# Fitting a helical minibinder to a MOSC domain-containing protein

Isoleucines exposed on β-strands, with charged side chains close by, pose a double problem: a binder has to cover the hydrocarbon while leaving each neighboring charge either a partner or access to water. That was the task for a 77-residue minibinder at this site on a MOSC domain-containing protein from Eubacteriales. All the structures and binding outcomes here were computed, not measured.

Target sequence: MQSGYVESLQIQRKKGQPFECVTFVELEAGKGIAGDCHALGGEKQIALISSKSKQWIRKQETEGLCFRKFQENIVTQGIDYTLLNEGDILITDQAAIEIGPYTKRCFPECILRQTDRPCVLTSGTCFGKVIKSGKIQIGEQIRHIE

Starting binder sequence: LHNYLMRRFRGDEHAEYVLAKLYAYLARNGLNLDRLSEAQADEIQRALRAEVRRRGGPDTAGLLAAVDEIIAAIRAQ

Co-folded model of the target and the binder:
Amino acid sequence: MQSGYVESLQIQRKKGQPFECVTFVELEAGKGIAGDCHALGGEKQIALISSKSKQWIRKQETEGLCFRKFQENIVTQGIDYTLLNEGDILITDQAAIEIGPYTKRCFPECILRQTDRPCVLTSGTCFGKVIKSGKIQIGEQIRHIE
Amino acid sequence: LHNYLMRRFRGDEHAEYVLAKLYAYLARNGLNLDRLSEAQADEIQRALRAEVRRRGGPDTAGLLAAVDEIIAAIRAQ
Repeated sequence: MQSGYVESLQIQRKKGQPFECVTFVELEAGKGIAGDCHALGGEKQIALISSKSKQWIRKQETEGLCFRKFQENIVTQGIDYTLLNEGDILITDQAAIEIGPYTKRCFPECILRQTDRPCVLTSGTCFGKVIKSGKIQIGEQIRHIE
Repeated sequence: LHNYLMRRFRGDEHAEYVLAKLYAYLARNGLNLDRLSEAQADEIQRALRAEVRRRGGPDTAGLLAAVDEIIAAIRAQ
């Protein structure tokens, strides 16, 4: 069972607007994050990325197609995303997120794929759905349950 | 309520595992923890115990005990 913490939180209030950094969020079971325009239910209610992956993206000279397209709600520190599988659960003091089947896919028009360069977004990101409503705040412990 | 279970069992690794699986079960089946019938609680207990047994491993006895304790706590509310 891995343990880490919530490094940062972001929401998008309306499509086409920038993501807004916030200090806490309210998760709504079956929907997503209150006030986030992606809180529509389904399998991609929450987008998550590791801090290590975000730092890797910032350092790349060549911008992969997905660097602009992947936008996250939760950045975690101390969770190894290569150990996350569909059906696994991320649990905090009040809330729980079930990891879904969707992974970031590489598109053939991506310059990194066309030039056979590595990209960590396929292994450093995931999507999930809220299975327990509750508040999550920056600095809070987050635990991985297989 | 849901927050009571999370608080009561905080720090108990077996109970935290079982609570996560309980919430996944409730979500999959559209069940409300506050409105479970006796039959639903029986079925949840059986399903969680079966999942623990399929998982296997040296902590199976501890996880089975955690299932029973959590279901008992739900019935007591």

Each trial modified the baseline, meaning the best design up to that point, and was compared with it.

## Helix 2 against the strands

The first trial made the substitution Ala24Leu in binder helix 2, where alanine only grazed the target's Ile89 and Ile131. Predicted affinity increased relative to the starting design. Leucine packed against both isoleucines and target Glu98, and binder Arg28 gained a salt bridge to that glutamate. The longer side chain probably filled space that a methyl group had left open. Leu24 was carried forward.

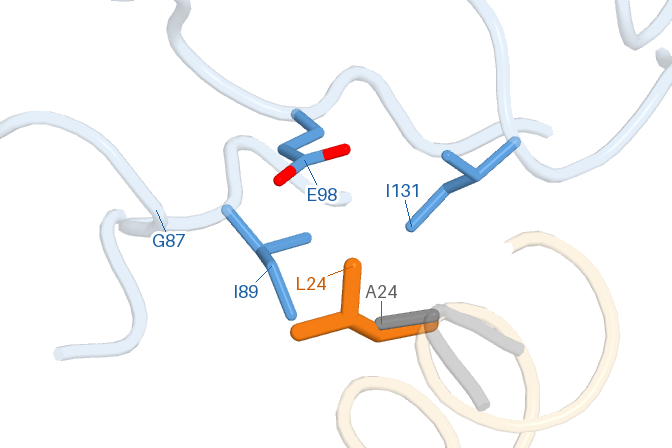
Ala24Leu near target Gly87, Ile89, Glu98 and Ile131, with the old side chain gray, the new one orange and target residues blue. Only one of the repeated predictions is pictured each time, with dashes for its possible hydrogen bonds; only those that persist from model to model count as bonds in the text.

Trial 2 combined Glu13Val and Lys21Leu in the same helix. Glu13 had rested against target Met1, and Lys21 had hydrogen-bonded to the backbone of target Glu146. With both in place, predicted binding fell sharply, and the pair was dropped. The variant could not be placed reliably on the target. Leucine cannot supply that hydrogen bond and valine suits helices poorly, but neither could be singled out.

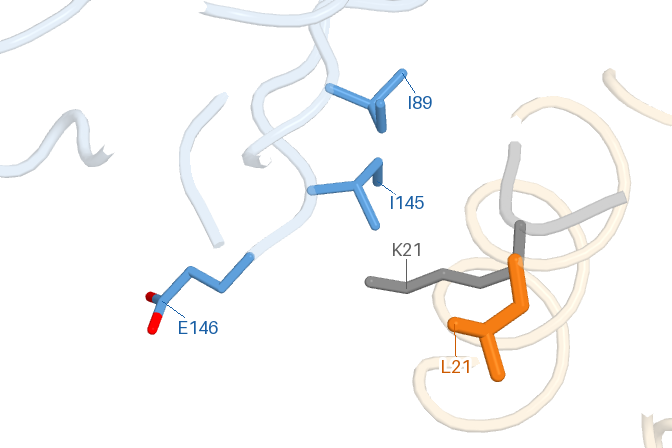
Lys21Leu with target Ile89, Ile145 and Glu146.

## Around target Lys132 and Glu146

Trial 3 introduced His2Ala in helix 1, where histidine lay against target Lys132. This variant's affinity was estimated to be far higher than the baseline's. Alanine still touched Lys132, so the contacts did not explain the gain. Possibly the ring had been awkward to accommodate beside the lysine. Ala2 joined Leu24 in the baseline.

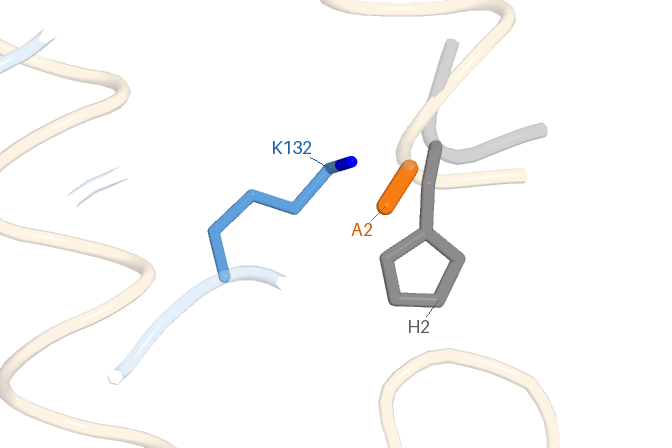
His2Ala beside target Lys132.

Trial 4 tested Lys21His, replacing the binder's hydrogen-bond donor to the target's Glu146 backbone. When it was introduced, modelled binding was essentially unchanged. Histidine preserved the bond and added contact with target Ile89, suggesting that a different donor could serve here and that the extra packing brought little net benefit. Lys21 stayed.

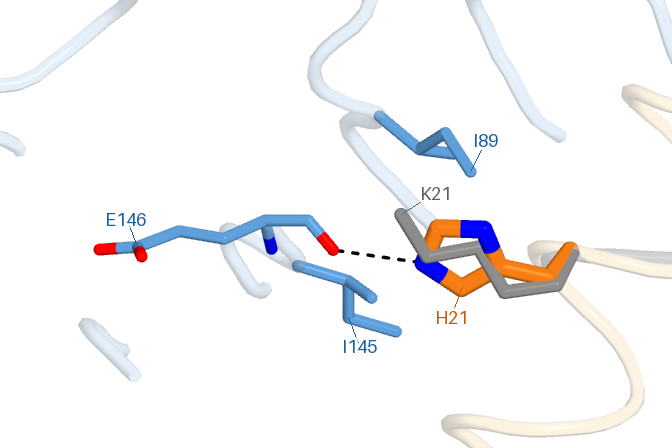
Lys21His among target Ile89, Ile145 and Glu146.

In trial 5, Tyr23Phe removed the hydroxyl from a helix 2 ring that lay across target Ile131 and Lys132. The prediction was that this was likely neutral for binding. Phenylalanine kept both contacts, while binder Met6 also reached Lys132. The ring therefore seemed to matter more than its hydroxyl. The baseline retained tyrosine.

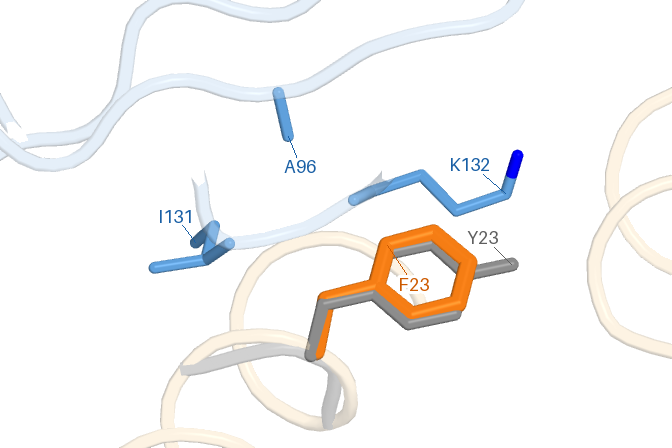
Tyr23Phe with target Ala96, Ile131 and Lys132.

Trial 6 paired two charge-preserving substitutions in helix 2, Glu16Asp and Lys21Arg. Glu16 had touched target Ile91 and formed a salt bridge with target Arg143, while Lys21 had bonded to the Glu146 backbone. With this pair, the binder ended up binding worse in the model, and neither was kept.

Asp16 held the salt bridge but lost Ile91. Arg21 lost the hydrogen bond and merely brushed target Gly87, Ile89 and Glu146. Binder Arg10 gained contact with Ile91 and a hydrogen bond to the target's Thr92 backbone, but came near the similarly charged Arg143. Side-chain reach and shape apparently mattered as well as charge, although the two substitutions could not be separated.

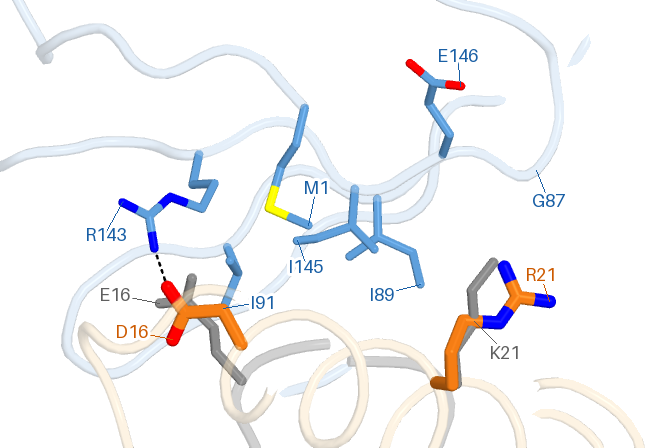
Glu16Asp and Lys21Arg with target Met1, Gly87, Ile89, Ile91, Arg143, Ile145 and Glu146.

## The start of helix 1 and the isoleucine patch

Trial 7 combined Ala2Glu and Ala20Ile. Binder Ala2 had touched target Lys132, and Ala20, in helix 2, had sat against target Ile89 and Ile145. Computed affinity decreased greatly from the baseline, which kept both alanines. No dependable model of the complex emerged. A branched side chain at position 20 may have held the helix away from the strands, but the glutamate could also have contributed.

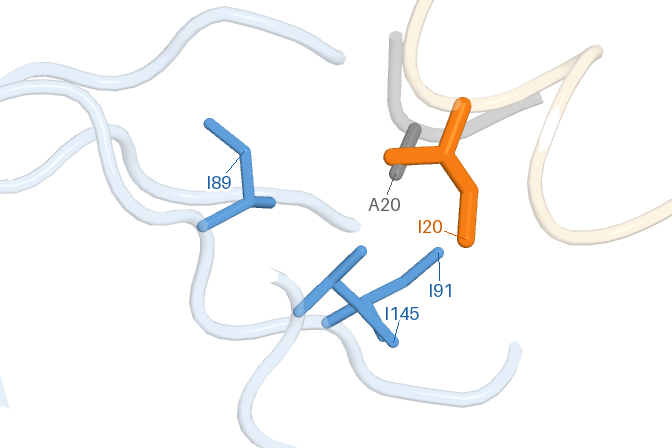
Ala20Ile with target Ile89, Ile91 and Ile145.

In trial 8, Asn3Gln lengthened a helix 1 amide that hydrogen-bonded to target Lys132. With glutamine in place, predicted binding fell. The hydrogen bond survived and contact with target Gln94 was added, so the contacts gave no clear cause. Ordering a more flexible side chain may have cost more than the packing returned. The substitution was discarded.

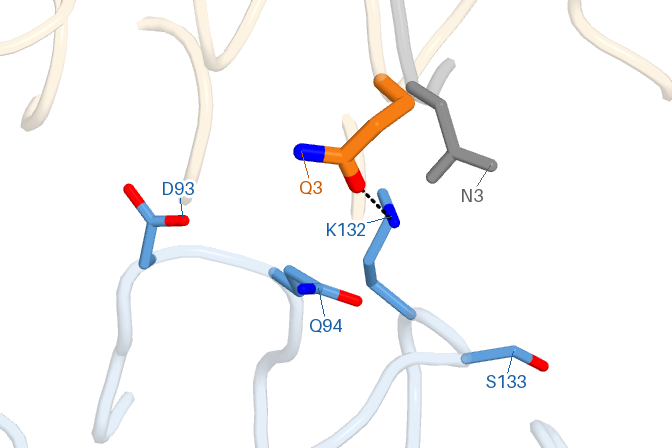
Asn3Gln near target Asp93, Gln94, Lys132 and Ser133.

Trial 9 changed that same partner of Lys132 through Asn3Asp, together with Leu63Arg in helix 4, where leucine had no persistent contact with the target. The variant's affinity was estimated to be higher than the baseline's. Asp3 formed a salt bridge with Lys132. Arg63 made no lasting target contact either, but Arg55 in binder helix 3 now packed against target Glu146 and paired with its charge.

Aspartate plausibly helped by adding a complementary charge without adding length. An indirect effect of Arg63 was also possible, so the credit belonged to the pair, and both were carried forward.

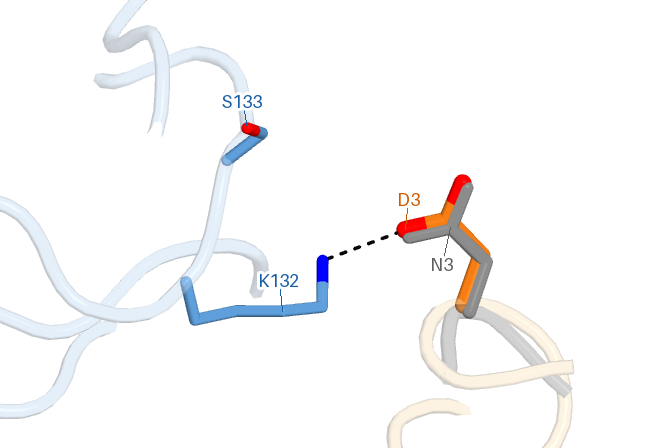
Asn3Asp beside target Lys132 and Ser133.

## The target's loops and C-terminus

Trial 10 repeated Lys21His on this new baseline, in which the lysine still bonded to the backbone of target Glu146. Introducing histidine left predicted binding essentially unchanged. As before, it maintained the bond and leaned on target Ile89, supporting the idea that either donor was adequate. Lys21 again remained.

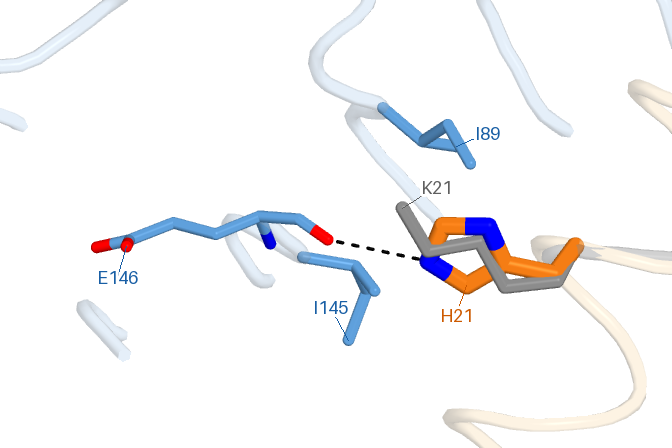
Lys21His with target Ile89, Ile145 and Glu146.

Trial 11 made Met6His in helix 1, where methionine packed against target Ile91 and Gln94. By the prediction, this was likely detrimental to binding. Histidine kept those contacts, reached target Lys132 and hydrogen-bonded to the backbone of target Thr92 and Asp93. Elsewhere, however, binder Glu16 lost its packing on Ile91, and binder Leu24 came away from target Ile131.

The rigid polar ring may have shifted how the binder sat, and new hydrogen bonds often do little more than replace those made with water. Met6 was retained.

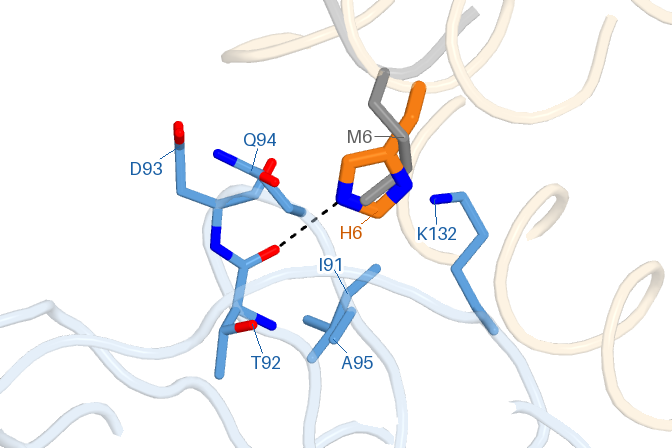
Met6His among target Ile91, Thr92, Asp93, Gln94, Ala95 and Lys132.

In trial 12, Arg55Glu reversed the charge of the helix 3 residue that packed against target Glu146 and formed a salt bridge with it. The binder ended up with far worse predicted binding. Glu55 placed a negative charge near Glu146, and trading attraction for repulsion was the likely cause. How much came from the lost bridge alone was unclear. Arg55 stayed.

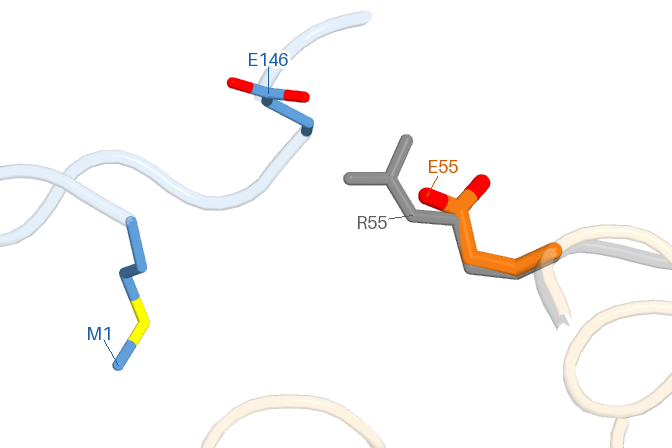
Arg55Glu with target Met1 and Glu146.

Trial 13 tested Arg10Lys in the binder loop between helices 1 and 2, where arginine formed a salt bridge with target Asp93. Computed affinity was maintained at about the baseline level. Lysine made the same bridge, suggesting that this spot called for a positive charge more than for arginine's particular geometry. The substitution was not adopted.

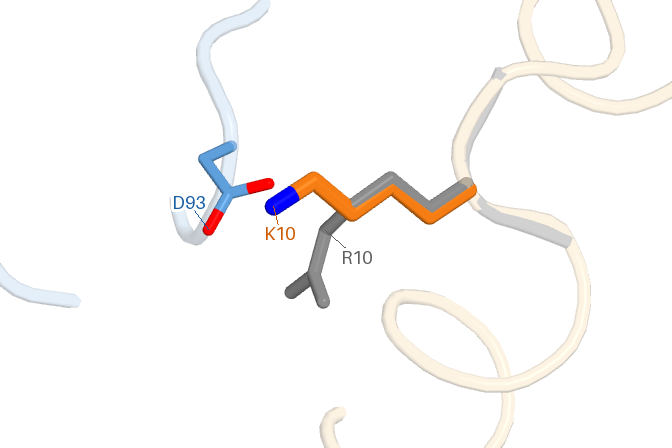
Arg10Lys beside target Asp93.

## The contact faces of helices 1 and 2

Trial 14 introduced Ala2Tyr where the binder's methyl group touched target Lys132. With tyrosine in place, modelled binding fell, and Ala2 was kept. Tyrosine also lay against Lys132, so the contacts again did not distinguish the variants. Since both histidine and tyrosine had fared worse than alanine, a preference for a small side chain was the simplest inference.

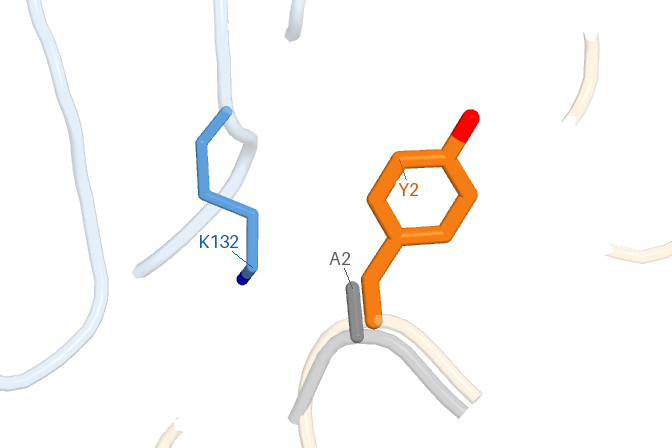
Ala2Tyr beside target Lys132.

Trial 15 combined Glu13Asp and Leu24Lys in helix 2. In this baseline Glu13 only skimmed target Arg143, while Leu24 covered target Ile89, Glu98 and Ile131. When the pair was introduced, predicted binding was left about the same. Asp13 gained a salt bridge to Arg143. Lys24 lost Ile131 but packed along Ile89, Glu98 and target Gly87, whose backbone accepted a hydrogen bond from it.

Lysine's methylene groups may have partly stood in for leucine, or a gain at one position may have masked a loss at the other. The baseline did not change.

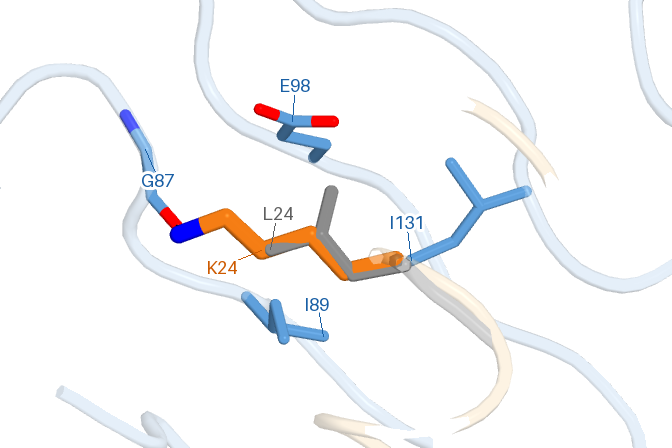
Leu24Lys with target Gly87, Ile89, Glu98 and Ile131.

Trial 16 paired Ala20Val with Arg55Ile, replacing the methyl against target Ile89 and Ile145 and the salt-bridge partner of target Glu146. Affinity was estimated to be far lower than the baseline's, and both were discarded. The binder's position on the target was too uncertain for contacts to be read. Valine may have crowded the isoleucines, and Ile55 could not form a salt bridge, so either or both could have been responsible.

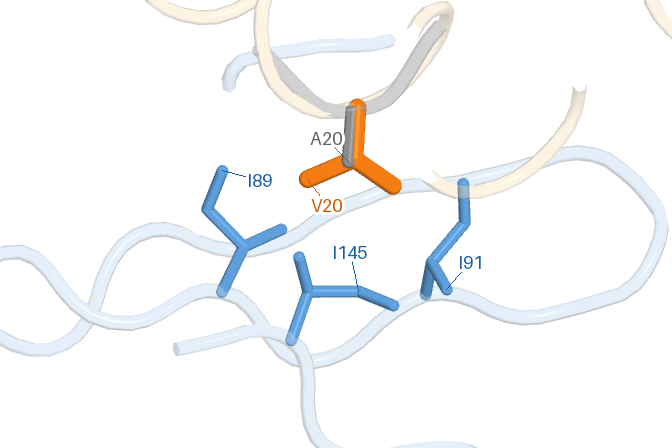
Ala20Val, with the variant superimposed on the earlier design's pose, near target Ile89, Ile91 and Ile145.

## The interface as a whole

The best design was the one from trial 9, carrying His2Ala, Asn3Asp, Ala24Leu and Leu63Arg. It was predicted to bind far better than the starting design, and its interface was modelled with confidence.

Final binder sequence: LADYLMRRFRGDEHAEYVLAKLYLYLARNGLNLDRLSEAQADEIQRALRAEVRRRGGPDTAGRLAAVDEIIAAIRAQ

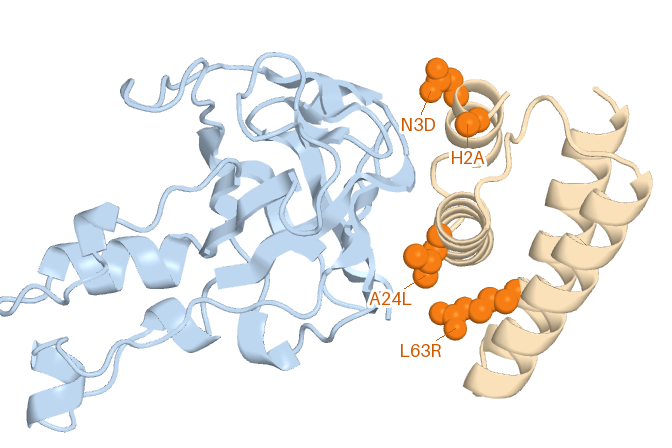
The final complex, with the target pale blue, the binder pale orange and side chains that differ from the start as orange spheres.

The predictions favored a closely fitted, largely nonpolar center over the target's isoleucines. On the binder, that meant flexible Met6 against Ile91, Tyr17 against Ile145, small Ala20 against Ile89 and Ile145, and Ala27 with an aromatic ring at 23 against Ile131. Position 24 benefited from more reach than alanine offered, whereas position 2 did best with alanine.

Around that center, they favored complementary charges: binder acids at 3 and 16 facing target Lys132 and Arg143, and binder bases at 10, 28 and 55 facing target Asp93, Glu98 and Glu146. Either arginine or lysine served at 10, and either lysine or histidine at 21 supplied the hydrogen bond to the target backbone.

The predictions argued against large rings at binder position 2, glutamine at 3, histidine at 6 and especially an acid at 55. Branched side chains at 20, valine at 13, aspartate at 16 and leucine or arginine at 21 also looked risky, although that evidence came only from paired substitutions.